Designing a minibinder against a Clostridiaceae single-stranded DNA-binding protein

The target is a single-stranded DNA-binding protein from Clostridiaceae.

Target sequence: MNKVIMVGRITKDSELIQLEGSTRSVIKFVLAVNRRFSKKNEERDADFISVVYWSNYGDKIQPYLLKGKLIGISGKITTRSYTGADGSKKYITEVEADNIQFLENKKENLVQENVM

Starting binder sequence: GNNLSSSERYYVLRLDLIDKDGNLSTLNFRLSEDREEALRAARRIAREWEEDGIEAKLTLIKGDKEEVIARFKKQ

In silico complex, binder last:
Amino acid sequence: MNKVIMVGRITKDSELIQLEGSTRSVIKFVLAVNRRFSKKNEERDADFISVVYWSNYGDKIQPYLLKGKLIGISGKITTRSYTGADGSKKYITEVEADNIQFLENKKENLVQENVM
Amino acid sequence: GNNLSSSERYYVLRLDLIDKDGNLSTLNFRLSEDREEALRAARRIAREWEEDGIEAKLTLIKGDKEEVIARFKKQ
């Protein structure tokens, strides 16, 4: 079983990558997941997790995945490899999201207005 | 699911997107605890996705209850 569930904030606007000759696209972003025992004076009081999300509607989905958005995701941990410039094999670990939950209202409305 | 404390309090809109190859993508939007406000937000989101060439199903969820509020078929 390979399952990841995280809640965090997107660190900068997601990148949309269209695949040549295909309707498939991938949306890539980094999710900042706060640690339970963070010190108030450290800017890196979060884990920064690379996330990929596959969709043929990436151009309509990417605008929901912008810097500062609070989202929940579920998916699986994946690895991929590439050959470095020195010929060595490198591994990258990413979360492949299969479900994204938007936990705040859209940008067109004030977010905190919706709580009460 | 994650953070189970929110799933029974809030309406959630599930947006299921089906592409021409049959691949499914799913997005969820946590909405209001108030049904009328949640429906209003859900309909607003549905309009953003009501577009030629998009096949989608939108389901309003609270707890164990689900209600399909819109279906869009690709031509």
């Amino acid at each position: 079983m390979n399952k990841v569930i995280m809640v965090g904030r997107i660190t900068k606007d997601s990148e949309l990558i269209q695949l040549e000759g295909s309707t498939r696209s991938v949306i890539k972003f980094v999710l900042a997941v706060n640690r339970r025992f963070s010190k108030k004076n450290e800017e890196r009081d979060a884990d920064f997790i690379s996330v990929v999300y596959w969709s043929n509607y990436g151009d309509k989905i990417q605008p929901y995945l912008l810097k500062g958005k609070l989202i929940g995701i579920s998916g699986k941990i994946t690895t991929r490899s590439y050959t470095g410039a020195d010929g060595s094999k490198k591994y990258i670990t990413e979360v492949e999201a299969d479900n994204i939950q938007f936990l705040e209202n859209k940008k067109e409305n004030l977010v905190q207005e919706n709580v009460m | 699911g994650n953070n189970l404390s929110s799933s029974e309090r809030y309406y959630v809109l599930r947006l299921d997107l089906i592409d021409k190859d049959g691949n499914l993508s799913t997005l969820n939007f946590r909405l209001s605890e108030d049904r009328e406000e949640a429906l209003r937000a859900a309909r607003r989101i549905a309009r953003e996705w009501e577009e030629d060439g998009i096949e989608a199903k939108l389901t309003l969820i609270k707890g164990d209850k689900e209600e399909v509020i819109a279906r869009f078929k690709k031509q």

All structures and binding effects here are computational predictions, not experimental measurements.

1. W49I replaces a tryptophan in the binder's helix that packs against target Y57, K60, I61 and Y64 and hydrogen-bonds to Y64. This design should bind about as avidly as the starting sequence, which remains the baseline. Isoleucine only grazes Y64, but the binder shifts, and new contacts, including binder L17 against target I61, may compensate.

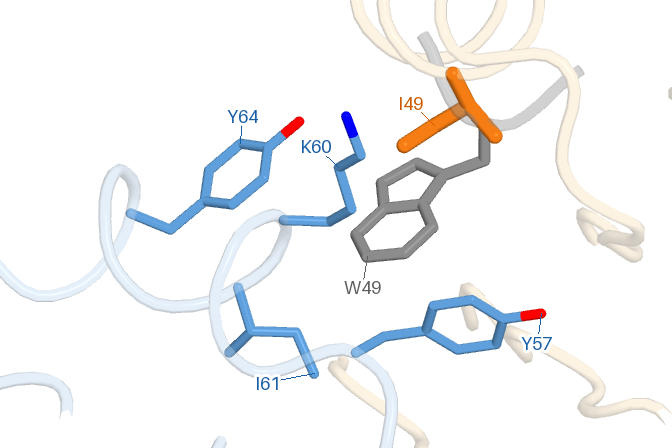
W49I beside target Y57, K60, I61 and Y64, with the old side chain gray, the new one orange and target residues blue. Only one of the repeated predictions is pictured each time, with dashes for its possible hydrogen bonds; the text counts only contacts that most of the models share.

2. L27F enlarges a residue on the binder's second strand that rests against target Y53, I61 and F102. Per the model, binding moves downward. The ring also reaches target Y57, but the binder shifts and loses contacts with target N56, Y57 and K60, suggesting that leucine fits the space better.

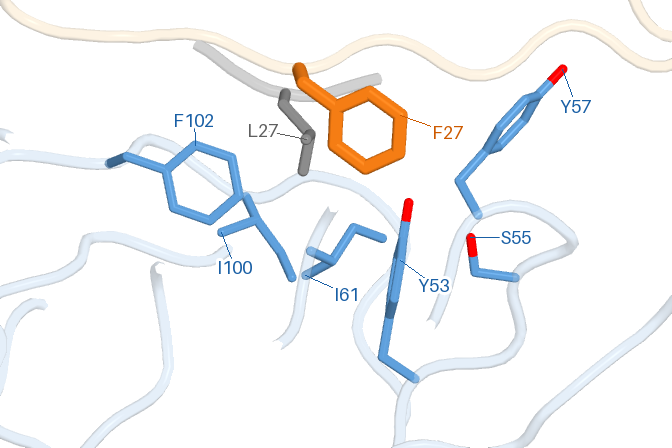
L27F among target Y53, Y57, I61 and F102.

3. S25T adds a methyl group to a second-strand serine that lightly touches target Y53, W54 and S55. Predicted binding improves, and this design becomes the baseline. Threonine packs against target Y57 in a shifted pose. That contact and threonine's preference for strands may outweigh the contacts lost nearby.

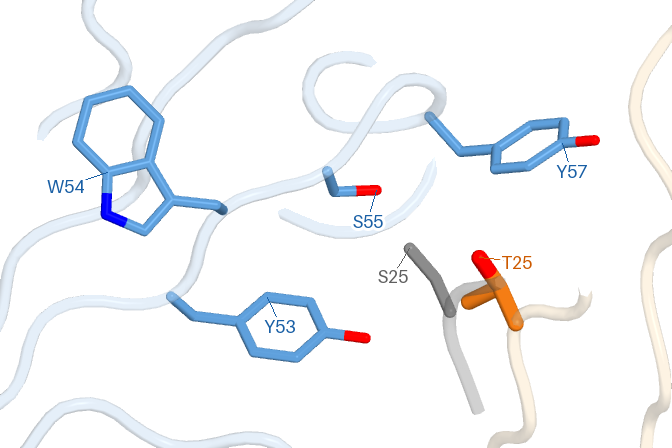
S25T near target Y53, W54, S55 and Y57.

4. N3G, L4A and F29H alter the N-terminal loop and second strand. N3 has no steady contact, L4 lies against target G72 and I73, and F29 against target Y64 and F102. With these substitutions, the modelled complex is much weaker. A4 loses its hold, while H29 keeps its aromatic neighbors but is more polar. Reduced hydrophobic burial at either site could be responsible.

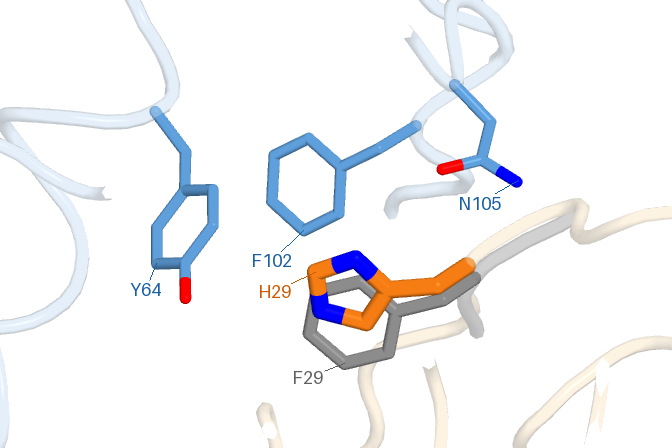
F29H with target Y64, F102 and N105.

5. V12S, N28R and L31N change three strand residues. V12 and L31 brush target Q101 and N105, respectively; N28 pairs its backbone with target I100 and F102 and hydrogen-bonds to N99. Introduced into the baseline, they produce a large predicted loss in binding. The pose moves, R28 lacks the bonds to N99 and I100, and S12 and N31 make no steady contact. The pairing of binder and target strands may be loosening.

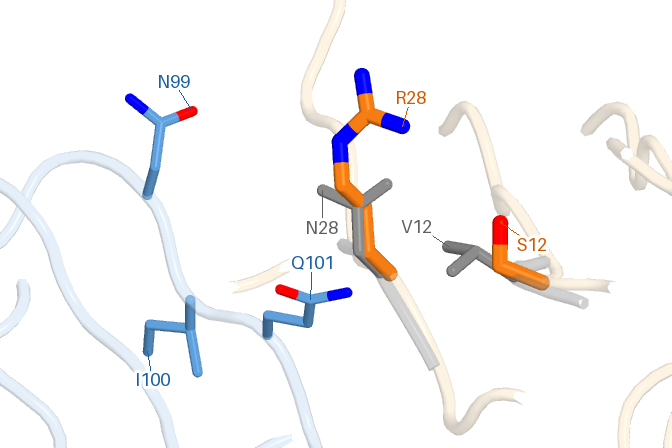
N28R and V12S near target N99, I100 and Q101.

6. T25I, R44K and W49D replace the threonine against target Y57, a helix arginine with no steady contact, and the tryptophan beside target I61 and Y64. In this design, the predicted association is far weaker than in the baseline. No reliable pose emerges. A carboxylate in the tryptophan's largely nonpolar site is a plausible cause, though it is not tested alone.

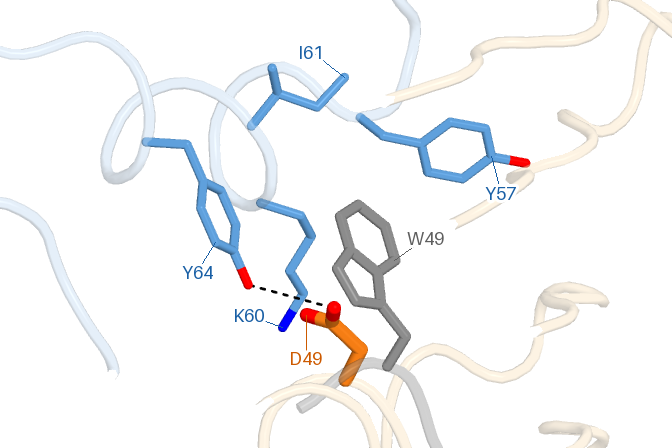
W49D with target Y57, K60, I61 and Y64.

7. L17R changes a first-strand leucine that packs against target Y57. The binder with this substitution should bind much less avidly than the baseline. Its placement becomes uncertain, perhaps because a long, charged side chain suits neither this contact nor the binder's own packing.

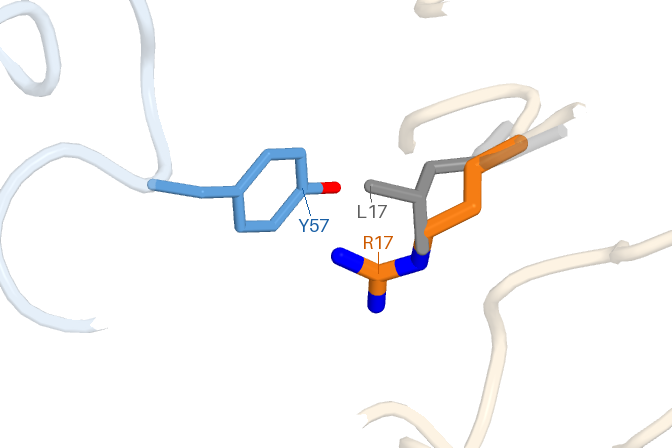
L17R beside target Y57.

8. S6N, R30K and E48N affect the loop, second strand and helix. S6 hydrogen-bonds to target Q101, R30 to target F102, L103 and N105, and E48 to target K60 and Y64. Per the model, binding falls below the baseline. N48 preserves its bonds, but N6 disengages, and K30 retains only the hydrogen bonding to F102. The pose also shifts, so the cost may be distributed.

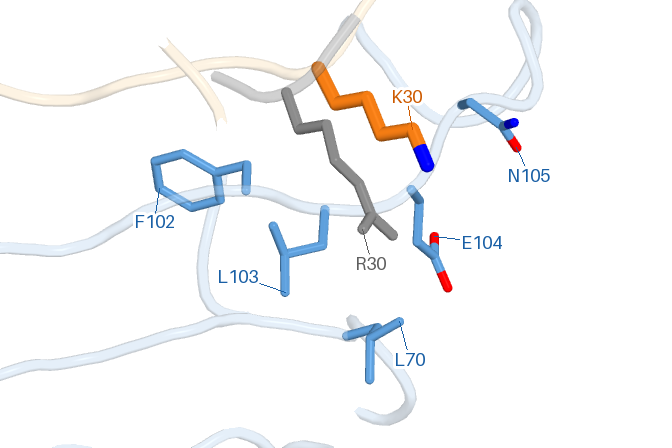
R30K alongside target F102, L103, E104 and N105.

9. L27F returns with L31K and I45G. L27 sits against target I61 and F102, while L31 and the helix residue I45 skim target N105 and Y64, respectively. Predicted binding suffers severely, and no dependable pose is found. L27F was already unfavorable alone, and glycine may add to the damage by destabilizing the helix.

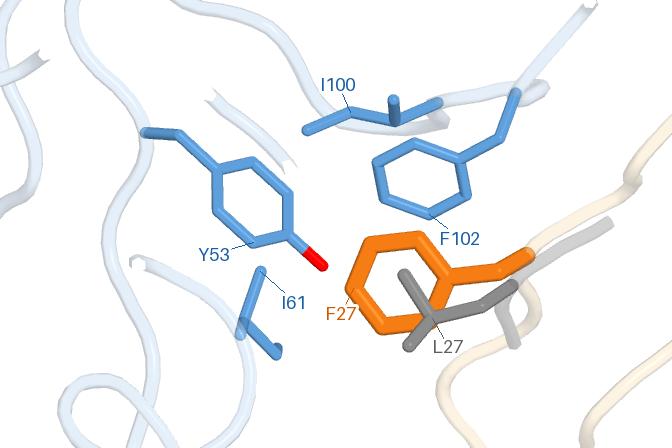
L27F, laid onto the earlier design's pose, with target Y53, I61, I100 and F102.

10. L17F, R30Q and I45V alter the leucine on target Y57, the arginine along target F102, L103 and N105, and the isoleucine near target Y64. When they are introduced, the computed complex is much weaker. F17 still meets Y57 and Q30 still pairs with F102, but the binder moves and its L27 leaves target I61. The bulkier residue at 17 may be displacing its neighbors.

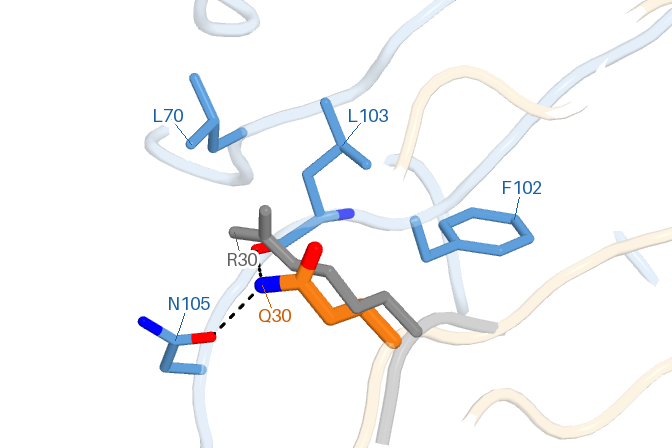
R30Q near target L70, F102, L103 and N105.

11. I18V, R30Q and E48Y change a first-strand residue grazing target Y57, the same arginine, and the glutamate bonded to target K60 and Y64. Together they produce a predicted gain in binding, and all enter the baseline. V18 forms a backbone hydrogen bond to Y57, and Y48 packs against target K60, Y64 and V111. The ring's broad surface is a likely contributor, although none is isolated. R30Q is evidently tolerable in this setting.

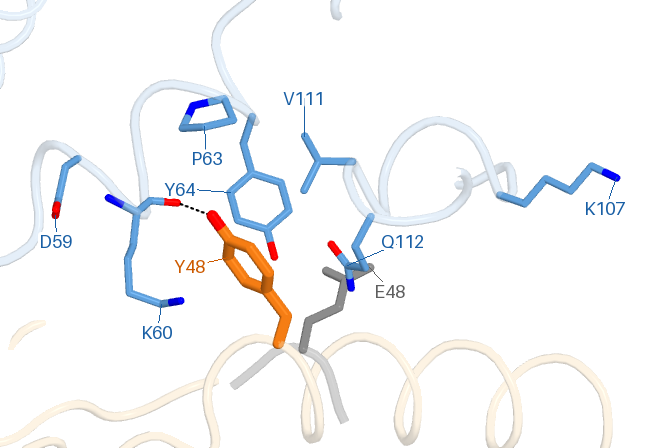
E48Y among target K60, P63, Y64 and V111.

12. N3Q, T25V and W49F replace a loop residue near target Q101, a threonine now only brushing target Y53 and Y57, and the tryptophan bonded to target Y64. In this design, the modelled association is far weaker than in the baseline. The pose is unresolved, so contacts offer no explanation, though T25V and W49F both remove hydrogen-bonding groups.

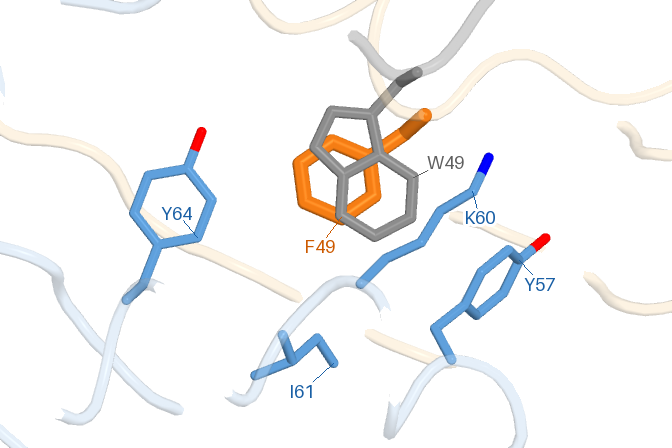
W49F with target Y57, K60, I61 and Y64.

13. L31T and R44T change residues that lightly touch target N105 and target L110 and E113, respectively, while Y48Q removes the ring against target K60 and Y64. This binder should bind much less avidly than the baseline. Q48 hydrogen-bonds to both residues but lacks the packing, consistent with a role for the ring. T44 may also weaken the helix.

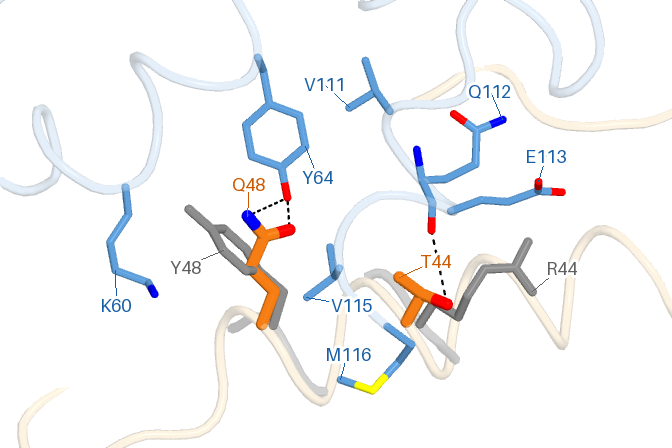
Y48Q and R44T near target K60, Y64, V111 and E113.

14. T26I changes a second-strand residue that barely reaches target N99 and I100. Per the model, binding moves neither up nor down appreciably, and the baseline stands. Isoleucine remains just as peripheral, so its added nonpolar surface probably goes unused.

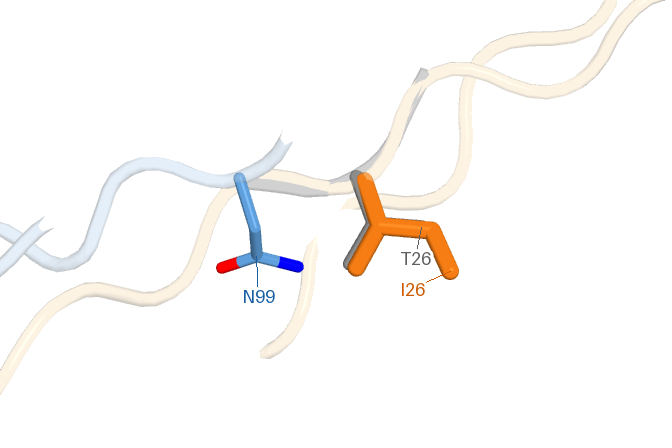
T26I beside target N99.

15. G1V and N2Q alter terminal residues without steady contacts, and N28L alters the residue paired with target I100 and F102. Predicted binding improves, and all three join the baseline. V1 packs against target N99, Q2 grazes target I5 and Q101, and L28 preserves the backbone pairing and its packing on Q101. Extra nonpolar surface along this target strand may explain the gain.

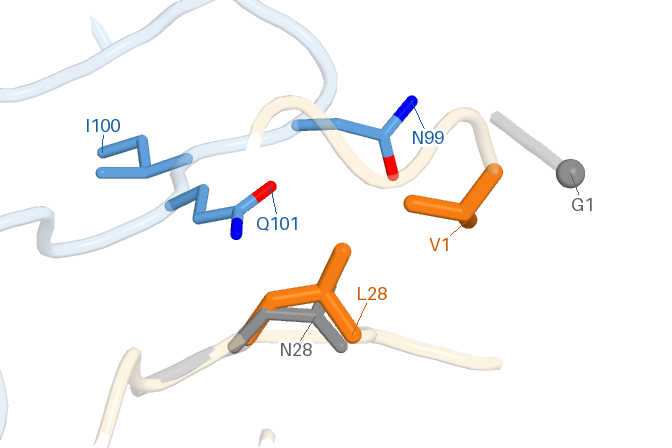
N28L and G1V along target N99, I100 and Q101.

16. L17P and V18I change neighbors that contact target Y57, while E51K reverses a loop charge paired with target K60. With these substitutions, the predicted complex is much weaker. The Y57 contacts persist, but the salt bridge passes from binder position 51 to binder D52. Proline may distort the strand, and K51 may repel K60.

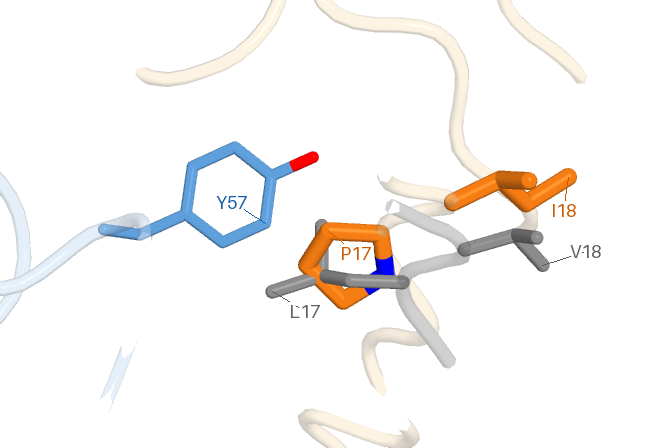
L17P and V18I beside target Y57.

17. L17V, L28K and S32G alter strand residues that pack on target Y57, pack on target Q101 and skim target N105, respectively. Introduced into the baseline, they produce a loss in computed binding. V17 and K28 keep their contacts, while G32 has none, and binder V1 and N3 release target N99 and Q101. Weaker anchoring of the terminus may contribute.

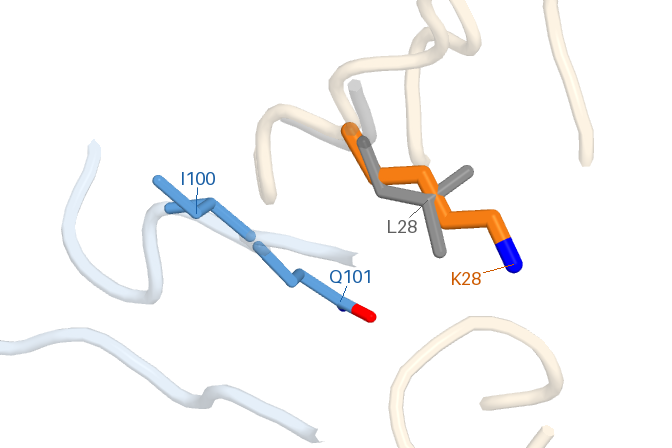
L28K with target I100 and Q101.

18. I54L changes a loop residue resting against target Y57 and K60. The predicted association is about as strong as in the baseline, which is retained. Leucine keeps both contacts, suggesting that either branched shape fits.

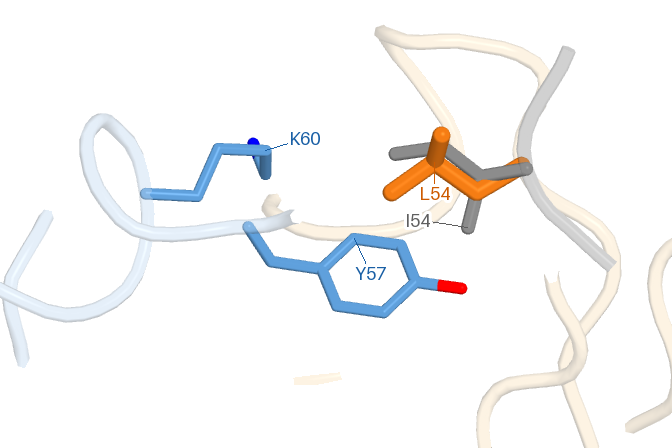
I54L against target Y57 and K60.

19. W49F, now alone, replaces the tryptophan against target Y57, K60, I61 and Y64. This design should bind less avidly than the baseline. Phenylalanine loses the Y57 packing and the hydrogen bond to Y64. Since isoleucine was tolerated in the starting design, the difference may be that no compensating shift occurs here.

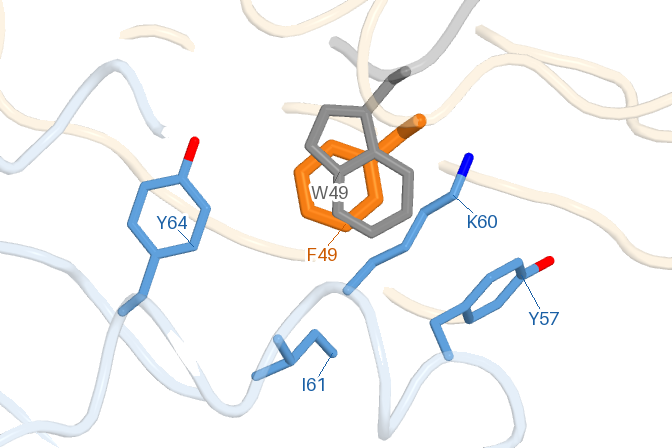
W49F among target Y57, K60, I61 and Y64.

The best design is design 15, which carries G1V, N2Q, I18V, S25T, N28L, R30Q and E48Y. It has a confidently modelled interface and is predicted to bind far better than the start.

Final binder sequence: VQNLSSSERYYVLRLDLVDKDGNLTTLLFQLSEDREEALRAARRIARYWEEDGIEAKLTLIKGDKEEVIARFKKQ

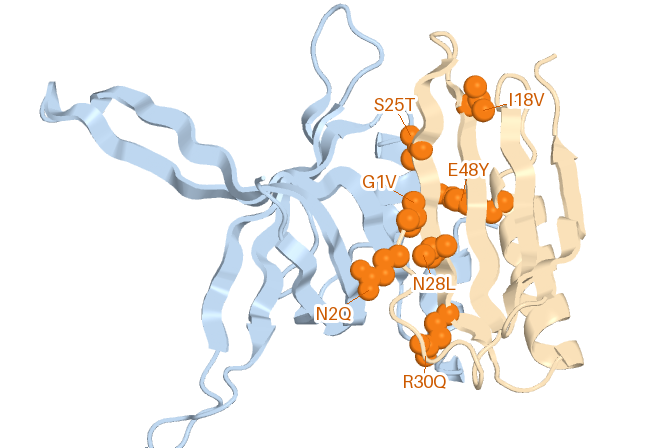
The final complex, with the target pale blue, the binder pale orange and side chains that differ from the start as orange spheres.

The predictions favor a binder that engages two adjoining features of this target. One is the strand around target I100 to F102, which pairs with the backbone of binder positions 28 and 30. Leucine and glutamine serve there in the best design, while the binder's N-terminal loop covers target I5, N99 and Q101.

The other is the largely nonpolar surface of target Y57, I61, Y64 and F102. The predictions favor leucines at binder positions 17 and 27, threonine at 25, and aromatic residues at 29, 48 and 49, with tryptophan preferred to phenylalanine at 49. Binder E51 complements target K60, and either isoleucine or leucine suits position 54.

The clearest changes to avoid are arginine at 17 and phenylalanine at 27 or 49. Combined substitutions also caution, less directly, against charge at 28 or 49, lysine at 51, proline in the first strand and glycine in the helix.